The target is an NlpC/P60 domain-containing protein from Kocuria.

Target sequence: MQAAPQPAVKQAPAPKPAVQAAPAAERTVAPQSSASGKGATISSAALGQLGVGQDCTALVTNALRAAGINHHGWPASYLSLGTQVSAGQAKPGDLVYYADGGMGSAHIGVYIGGGKAVHGGWNGGTTVIDSVNVGSGPIYVRVR

Starting minibinder sequence: SRKERLERQYDENFRALNEARKQLYLRQVALAREQAAGGGGESARRIRRLQREIRMYEREIERLNGILAELERQLLAA

Folding the sequences together gives this model.
Amino acid sequence: MQAAPQPAVKQAPAPKPAVQAAPAAERTVAPQSSASGKGATISSAALGQLGVGQDCTALVTNALRAAGINHHGWPASYLSLGTQVSAGQAKPGDLVYYADGGMGSAHIGVYIGGGKAVHGGWNGGTTVIDSVNVGSGPIYVRVR
Amino acid sequence: SRKERLERQYDENFRALNEARKQLYLRQVALAREQAAGGGGESARRIRRLQREIRMYEREIERLNGILAELERQLLAA
């Protein structure tokens, strides 16, 4: 009779307003092209963490460490690790920052292409693939 | 420094938020299971307790979200 797995709460709430790109993260600098190849490593490392119980910053810190980058902090602190790129230029391994990840607090994830990202701290604190278009919507950062 | 103090405060409250979200999730799963199983009066008491605990964690999460939003605003301005 009862067959369903038991997640009772989704963490992918309402669509974001288009304006979240206007805040402090609106800094559109010329793309930095010096870090080619890191995106594939970061994307692979994020995907390798699926199912791991951890918050969003732990996921991203661990993915960056696989690419030789040692950084841990609050979600907005990851913006300093690269330059913002447009959604049309986004590639797997770019970081995705949210002023509101959909649950009222800032969030950071790893873009994997196809409108999807790896998110830590999802569904009670696990690592999952979900839409990149959650909460306030993504700001994409190309890691240097 | 002020930035280092704000970072520590953010980390402390972010850990509390993630713990509260975990506790909320566990109660939501337990509630769904209890409701699917059905039962007598003891089941009804467990359901009411779970619902009260869920509301408590929802309020705690809302409070922590407010604290973290303010801390992030201060960190970005620093």
């Amino acid at each position: 009779m009862q067959a369903a797995p038991q997640p009772a709460v989704k963490q992918a709430p309402a669509p974001k307003p288009a304006v979240q790109a206007a805040p402090a993260a609106e800094r559109t600098v010329a793309p930095q092209s010096s870090a080619s190849g890191k995106g594939a490593t970061i994307s692979s490392a994020a995907l390798g963490q699926l199912g791991v119980g951890q918050d969003c910053t732990a996921l991203v810190t661990n993915a960056l460490r696989a690419a030789g980058i040692n950084h841990h902090g609050w979600p907005a602190s990851y913006l300093s690790l690269g330059t913002q790129v447009s959604a049309g230029q986004a590639k797997p391994g770019d970081l995705v920052y949210y002023a509101d990840g959909g649950m009222g607090s800032a969030h950071i994830g790893v873009y994997i292409g196809g409108g999807k990202a790896v998110h830590g701290g999802w569904n009670g604190g696990t690592t999952v693939i979900d839409s990149v278009n959650v909460g306030s919507g993504p700001i994409y950062v190309r890691v240097r | 420094s002020r930035k280092e103090r704000l970072e520590r405060q953010y980390d402390e409250n972010f850990r509390a938020l993630n713990e509260a979200r975990k506790q909320l999730y566990l109660r939501q799963v337990a509630l769904a299971r209890e409701q699917a199983a059905g039962g007598g009066g003891e089941s009804a008491r467990r359901i009411r307790r779970l619902q009260r605990e869920i509301r408590m964690y929802e309020r705690e999460i809302e409070r922590l979200n407010g604290i973290l939003a303010e801390l992030e605003r201060q960190l970005l301005a620093a």

All structures and binding effects described here are computed, and none has been measured.

The first design combines R21K, R33L, N65D and L76S. The binder's Arg21 hydrogen-bonds to target Ser105 and the backbone of Met103, while Asn65 bonds to that same backbone and touches Gly104. Leu76 grazes target Ala76, and Arg33 has no regular partner. Predicted affinity falls sharply, and the binder cannot be placed reliably. Disturbing both anchors on the Met103 loop may be responsible, though the mutations cannot be separated. The starting sequence remains the working design.

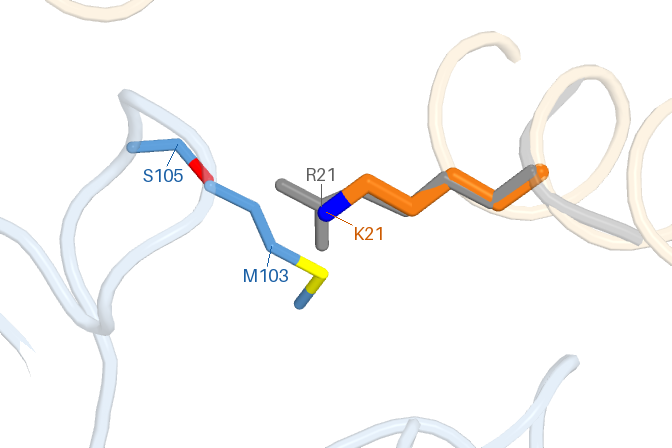
R21K near target Met103 and Ser105, laid onto the earlier pose, with the old side chain gray, the new one orange and target residues blue. Only one of the repeated predictions is pictured each time, with dashes for its possible hydrogen bonds; only those that persist from model to model count as bonds in the text.

L76Q on its own replaces the second-helix leucine that grazes target Ala76. This design scores below the working design. Gln76 finds no lasting contact, although binder Asn18 settles against target Asp55. The small loss of contact explains little, but a nonpolar side chain may suit this edge of the interface better.

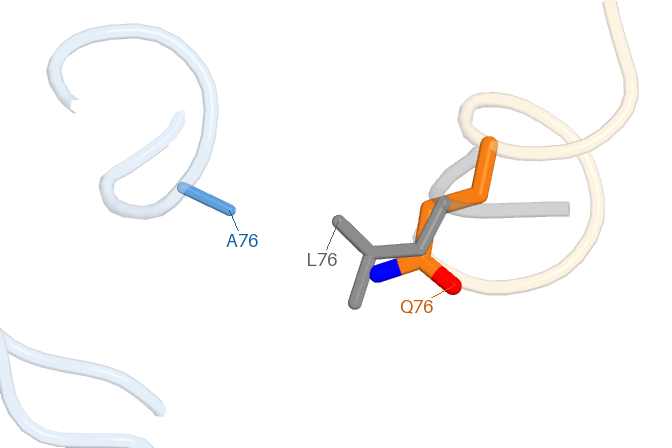
L76Q beside target Ala76.

F14V alters a first-helix phenylalanine that lies against target Asp55, Cys56 and Thr57. Computed binding goes down steeply, with no dependable pose. Valine is still hydrophobic, but it probably cannot cover the surface the ring does, and its branching close to the backbone is less favorable in a helix.

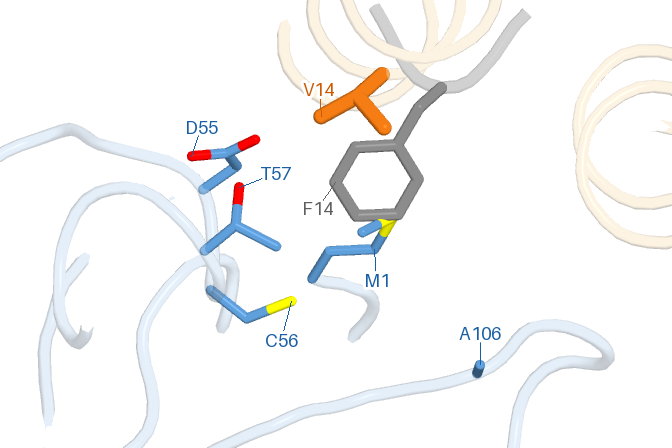
F14V with target Asp55, Cys56 and Thr57.

Next come K3E, Q28N, E72D and L75F. The binder's Glu72 and Leu75 both rest on target Trp74, and Glu72 also hydrogen-bonds to Tyr97. Lys3 brushes Trp74, and Gln28 meets target Val9. By the score, the design is far inferior, and its placement is uncertain. Aspartate may be too short to reach Tyr97, or phenylalanine too bulky beside Trp74.

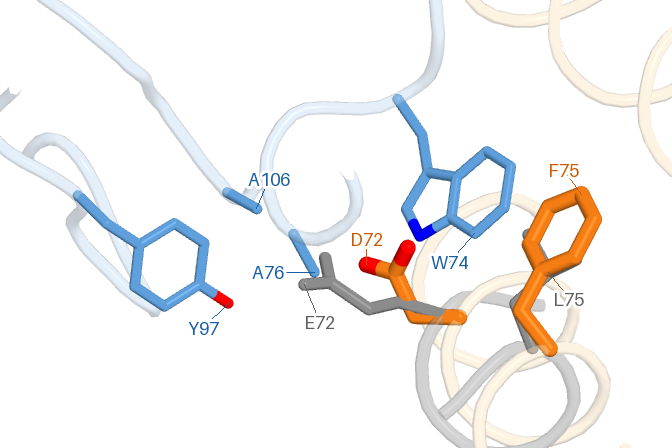
E72D and L75F around target Trp74 and Tyr97.

Another design carries N18H, R21E, Q28M and L76A. Binder Asn18 hydrogen-bonds to target Asp55 and Arg21 holds the Met103 loop, while Gln28 touches target Val9 and Leu76 skims Ala76. It scores far below the working design and has no credible pose. One suspect is Glu21, which reverses the charge and cannot donate hydrogen bonds as arginine does.

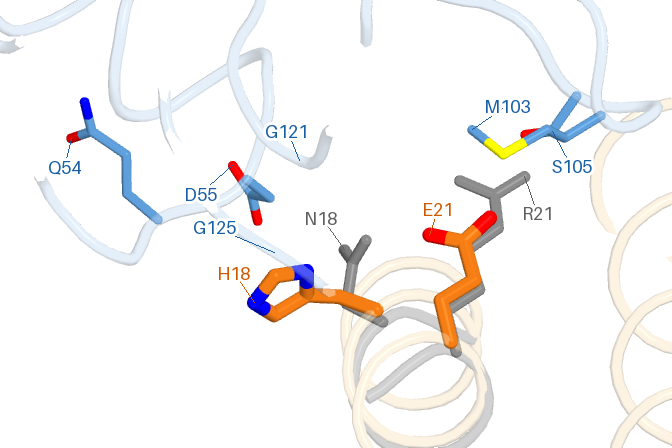
R21E and N18H, laid onto the earlier pose, near target Asp55, Met103 and Ser105.

N18F exchanges the asparagine bonded to target Asp55 for an aromatic ring. Predicted affinity rises, and this becomes the working design. Phe18 lies against target Gln54, Asp55, Gly121 and Gly125. Elsewhere, binder Phe14 gains target Pro75 and Lys22 gains Gly124. Glycines leave backbone exposed for a flat ring to cover, which probably repays the loss of a hydrogen bond that water could also supply.

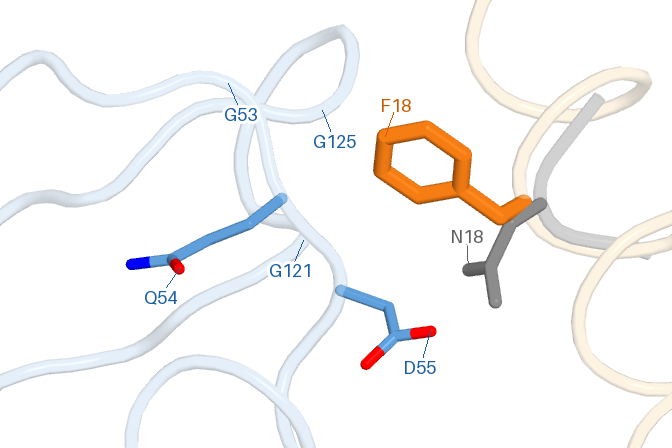
N18F among target Gln54, Asp55, Gly121 and Gly125.

Y10I, L24F, Y25H and I61R are now added together. The binder's Tyr10 sits on target Trp74 and Pro75, and Tyr25 on Asn123 and Gly124. Ile61 only brushes target Met103, and Leu24 has no stable contact. Computed binding drops a long way, leaving the pose unresolved. Losing both tyrosines plausibly weakens widely separated parts of the interface, although neither loss is isolated here.

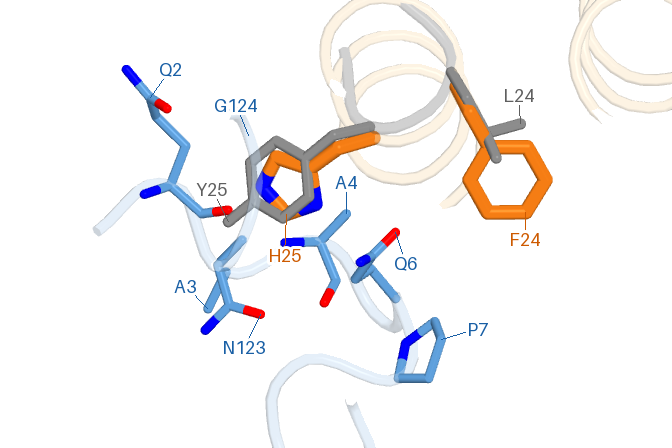
Y25H and L24F, laid onto the earlier pose, with target Pro7, Asn123 and Gly124.

The following design has F14N, K22Y, A32S and L75F. Binder Phe14 covers target Asp55, Cys56 and Pro75, while Lys22 touches Gly124, Ala32 touches Pro5 and Leu75 touches Trp74. The result is much inferior by the score, with no trustworthy placement. Given the earlier F14V result, removing that ring could be enough to account for it.

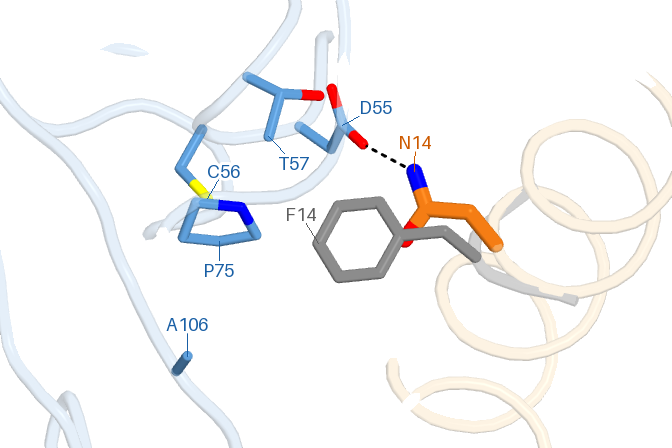
F14N facing target Asp55, Cys56 and Pro75.

F18H, Y25W, Q28Y and A32F run along the first helix. Binder Phe18 covers the target patch from Gln54 and Asp55 to Gly121 and Gly125, and Tyr25 meets Asn123 and Gly124. Gln28 and Ala32 lie by target Pro7 and Pro5. Predicted affinity falls. In a shifted pose, His18 loses Gly121, Trp25 adds target Pro15, and Leu76 reaches Trp74, while Tyr28 and Phe32 find no consistent partner. The smaller, more polar ring at 18 may contribute to the decline.

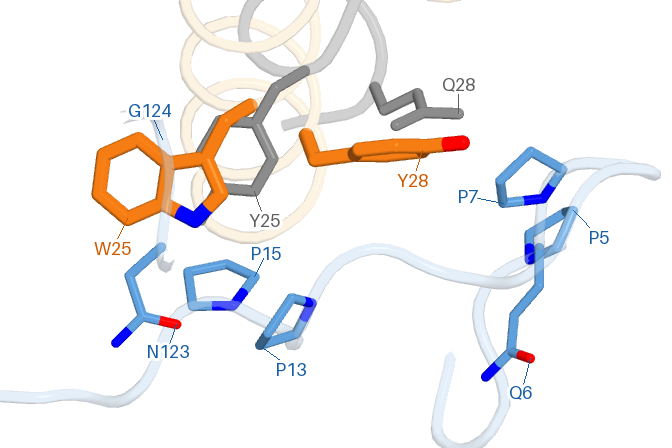
Y25W and Q28Y with target Pro7, Pro15, Asn123 and Gly124.

R21F changes only the arginine, which in the working design leans on target Met103. Computed binding goes down markedly. The binder moves, and Phe21 touches Met103 along with Met1, Gln2 and Ala4 at the target's N-terminus. That stretch looks flexible from its sequence, so contacts there may be worth little. A ring also cannot make the loop hydrogen bonds that arginine made in the starting design.

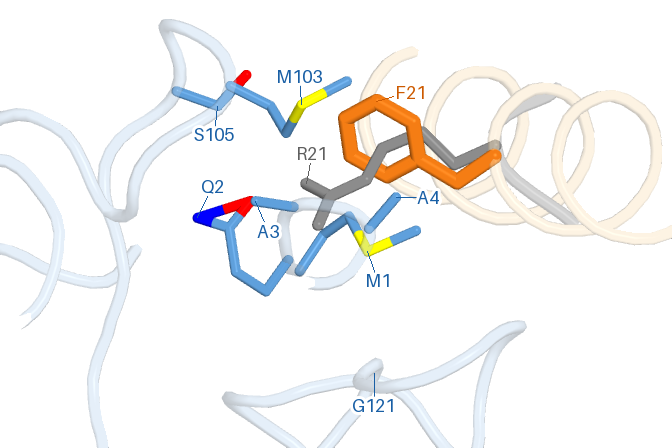
R21F with target Met1, Gln2, Ala4 and Met103.

F14P, L17T, N65G and L75M involve both helices. Binder Phe14 rests on target Asp55, Cys56 and Pro75, and Leu17 grazes Ser105. Asn65 bonds to the target's Met103 backbone, and Leu75 contacts Trp74. The design scores far below the working design, and no clear binding arrangement emerges. Besides removing the ring, it puts proline and glycine inside helices, which both tend to destabilize.

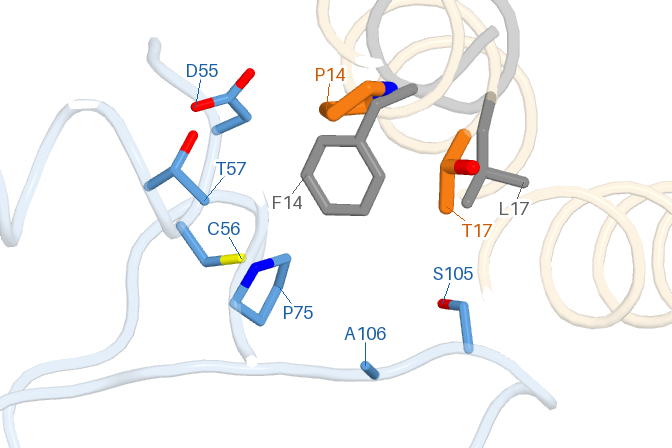
F14P and L17T near target Asp55, Cys56, Pro75 and Ser105.

With Y10E, the tyrosine lying on target Trp74 and Pro75 becomes a glutamate. Predicted affinity falls heavily, and the binder has no well-defined position. Tryptophan and proline both pair well with aromatic rings, so a charged carboxylate is probably a poor substitute on this surface.

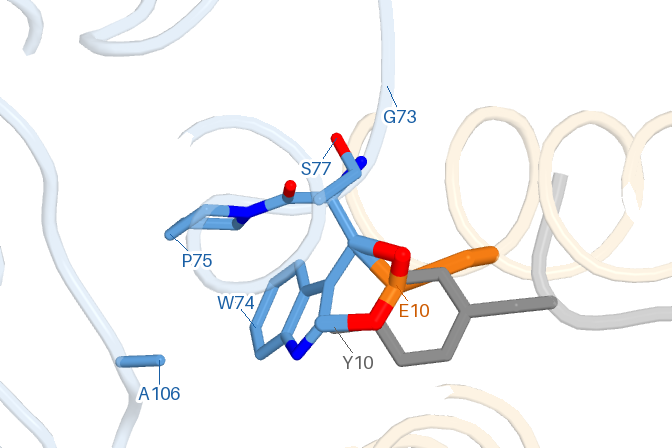
Y10E beside target Trp74 and Pro75.

K22R swaps the lysine touching target Gly124 for another long, positive residue. The score is essentially unchanged, so the working design keeps lysine. Arg22 still touches Gly124, and as the pose shifts, binder Leu76 gains target Trp74 while Glu7 loses it. The two side chains appear to do the same job here.

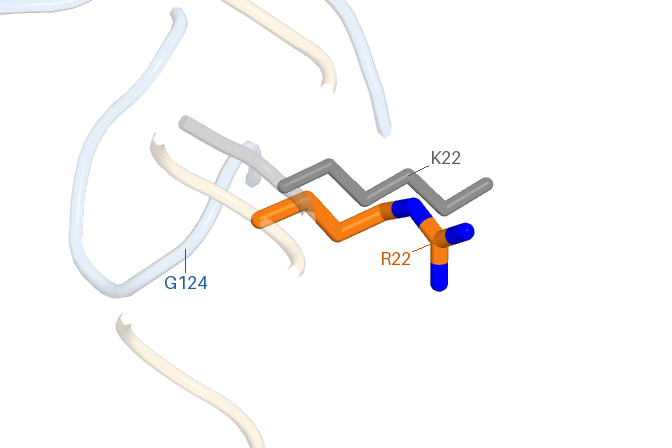
K22R next to target Gly124.

R15S shortens a binder arginine that has no regular contact with the target. Computed binding holds about level, and the working design stays as it is. Ser15 makes no lasting contact either, consistent with a position outside the interface. Binder Leu76 again picks up target Trp74 as Glu7 leaves it.

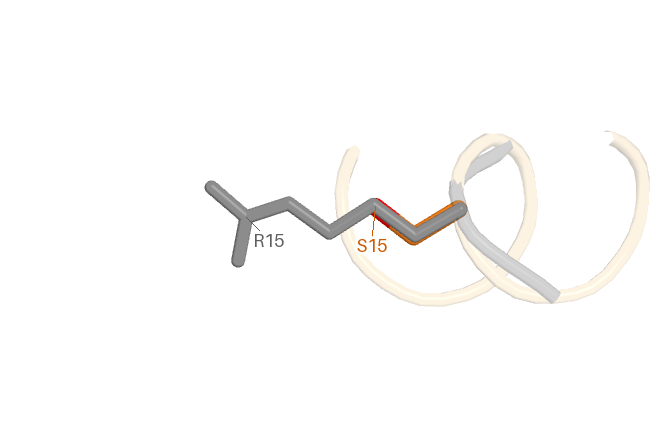
R15S, with no target residue close enough to be drawn.

D11N, A32E, N65Q and L76V form the next design. The binder's Asp11 and Leu76 lightly touch target His72 and Ala76, respectively, and Ala32 meets Pro5. Asn65 bonds to the target's Met103 backbone and touches Gly104. This design is inferior by the score. Gln65 preserves both interactions, Asn11 gains a hydrogen bond to the Trp74 backbone, and Val76 skims Trp74. The pose shifts, however, with Glu32 losing Pro5 and Lys22 losing Gly124. The contacts single out no cause, but an extra hydrogen bond evidently does not guarantee a gain.

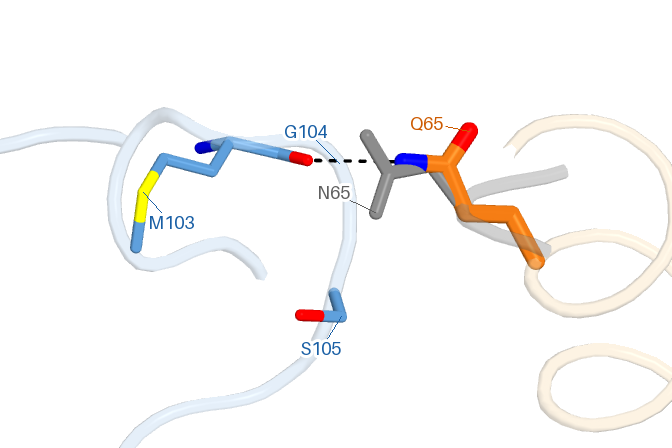
N65Q with target Met103, Gly104 and Ser105.

F18K, R21A, V29I and N65T are tried together. Binder Phe18 covers the target patch around Asp55 and Gly125, Arg21 and Asn65 engage the Met103 loop, and Val29 touches target Ala4. Predicted affinity falls a long way, and the pose cannot be trusted. The simultaneous loss of the Phe18 ring and Arg21 is a likely reason, since single mutations point to the value of each.

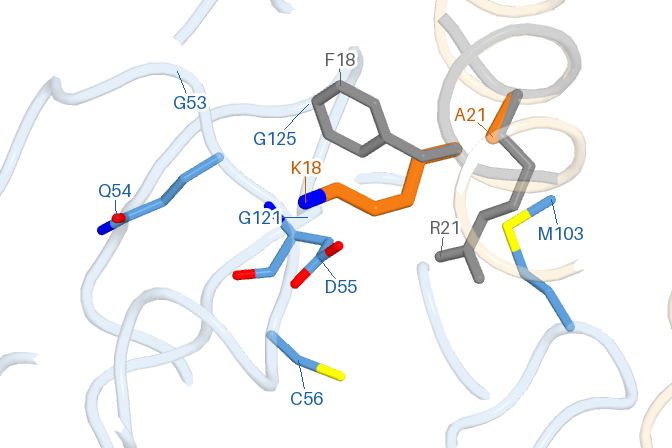
F18K and R21A, laid onto the earlier pose, near target Asp55, Met103 and Gly125.

R15S returns alongside A16K, V29Q and N65V. The binder's Arg15 and Ala16 have no regular partners, Val29 touches target Ala4, and Asn65 bonds to the Met103 backbone beside Gly104. Computed binding goes up, and all four mutations enter the working design. Val65 keeps Gly104 without the hydrogen bond, while Ser15, Lys16 and Gln29 make no lasting contacts. In the shifted pose, Leu76 gains target Trp74, Glu7 loses it, and Phe14 loses Pro75. Valine may fit well against Gly104, but it was not tested alone, and the contacts do not clearly explain the gain. R15S was neutral by itself, with the same exchange at Trp74.

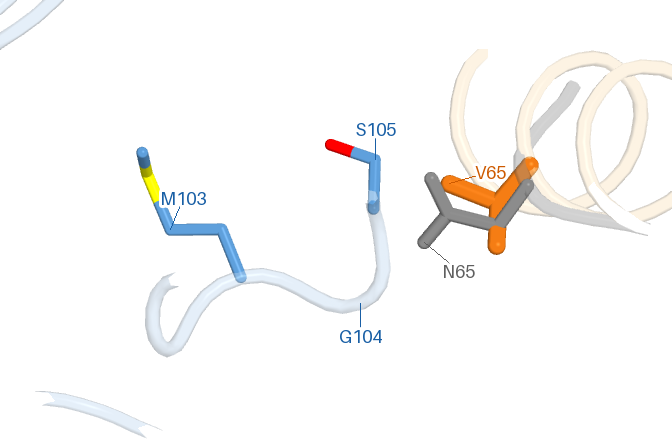
N65V beside target Met103, Gly104 and Ser105.

Another design combines L17A, F18N, Q23E and V65N. Binder Phe18 now rests on target Gln54, Asp55 and Gly125, Val65 touches Gly104, Leu17 grazes Ser105, and Gln23 has no stable partner. It scores below the working design. The pose shifts, Asn18 and Asn65 recover their original hydrogen bonds, and Phe14 regains target Pro75, while Ala17 and Glu23 have no lasting contact. The decline fits the earlier preference for phenylalanine at 18, although the other mutations may share in it.

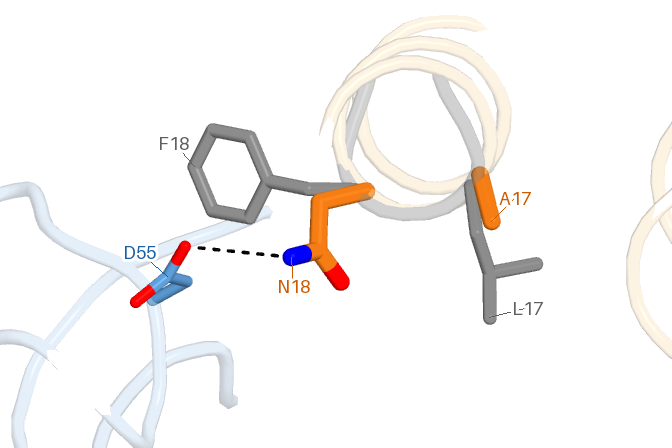
F18N and L17A near target Asp55, with the old binder laid onto the new pose.

The best design overall carries R15S, A16K, N18F, V29Q and N65V. It scores far above the starting design, and its interface is predicted with confidence.

Final minibinder sequence: SRKERLERQYDENFSKLFEARKQLYLRQQALAREQAAGGGGESARRIRRLQREIRMYEREIERLVGILAELERQLLAA

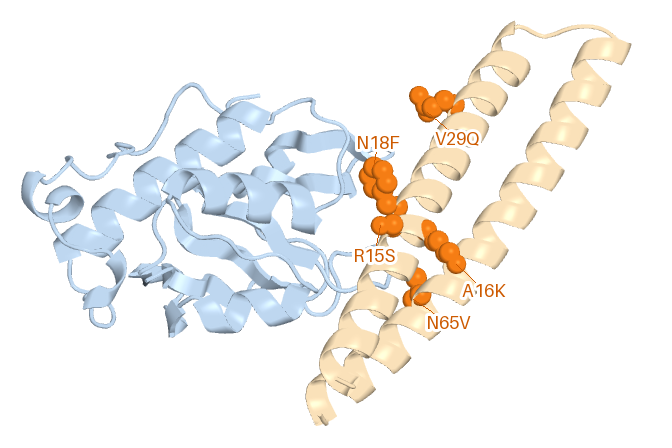
The final complex, with the target pale blue, the binder pale orange and side chains that differ from the start shown as orange spheres.

The predictions favor a row of aromatic side chains along the binder's first helix. Tyr10 covers target Trp74 and Pro75, Phe14 covers Asp55 and Cys56, and Phe18 covers Gln54, Asp55 and Gly125. Single mutations support each of these choices. Tyr25 extends the row to target Asn123 and Gly124, though it was never changed alone. Position 21 favors arginine, which in the final model lies against target Met103 and hydrogen-bonds to its backbone and to Ser105.

On the second helix, the favored arrangement surrounds target Trp74 with Glu72, Leu75 and Leu76, with Glu72 also bonding to Tyr97. Only Leu76 among these was tested separately. Val65 sits against target Gly104, where a hydrogen bond to the loop appears dispensable. Position 15 tolerates serine or arginine, and position 22 lysine or arginine.

The predictions argue against shrinking the rings at 10, 14 and 18 or making them polar, against replacing Arg21, and against a polar residue at 76. They also give little reason to pursue contacts with the target's N-terminal stretch, or to add hydrogen bonds at the expense of broad aromatic contact.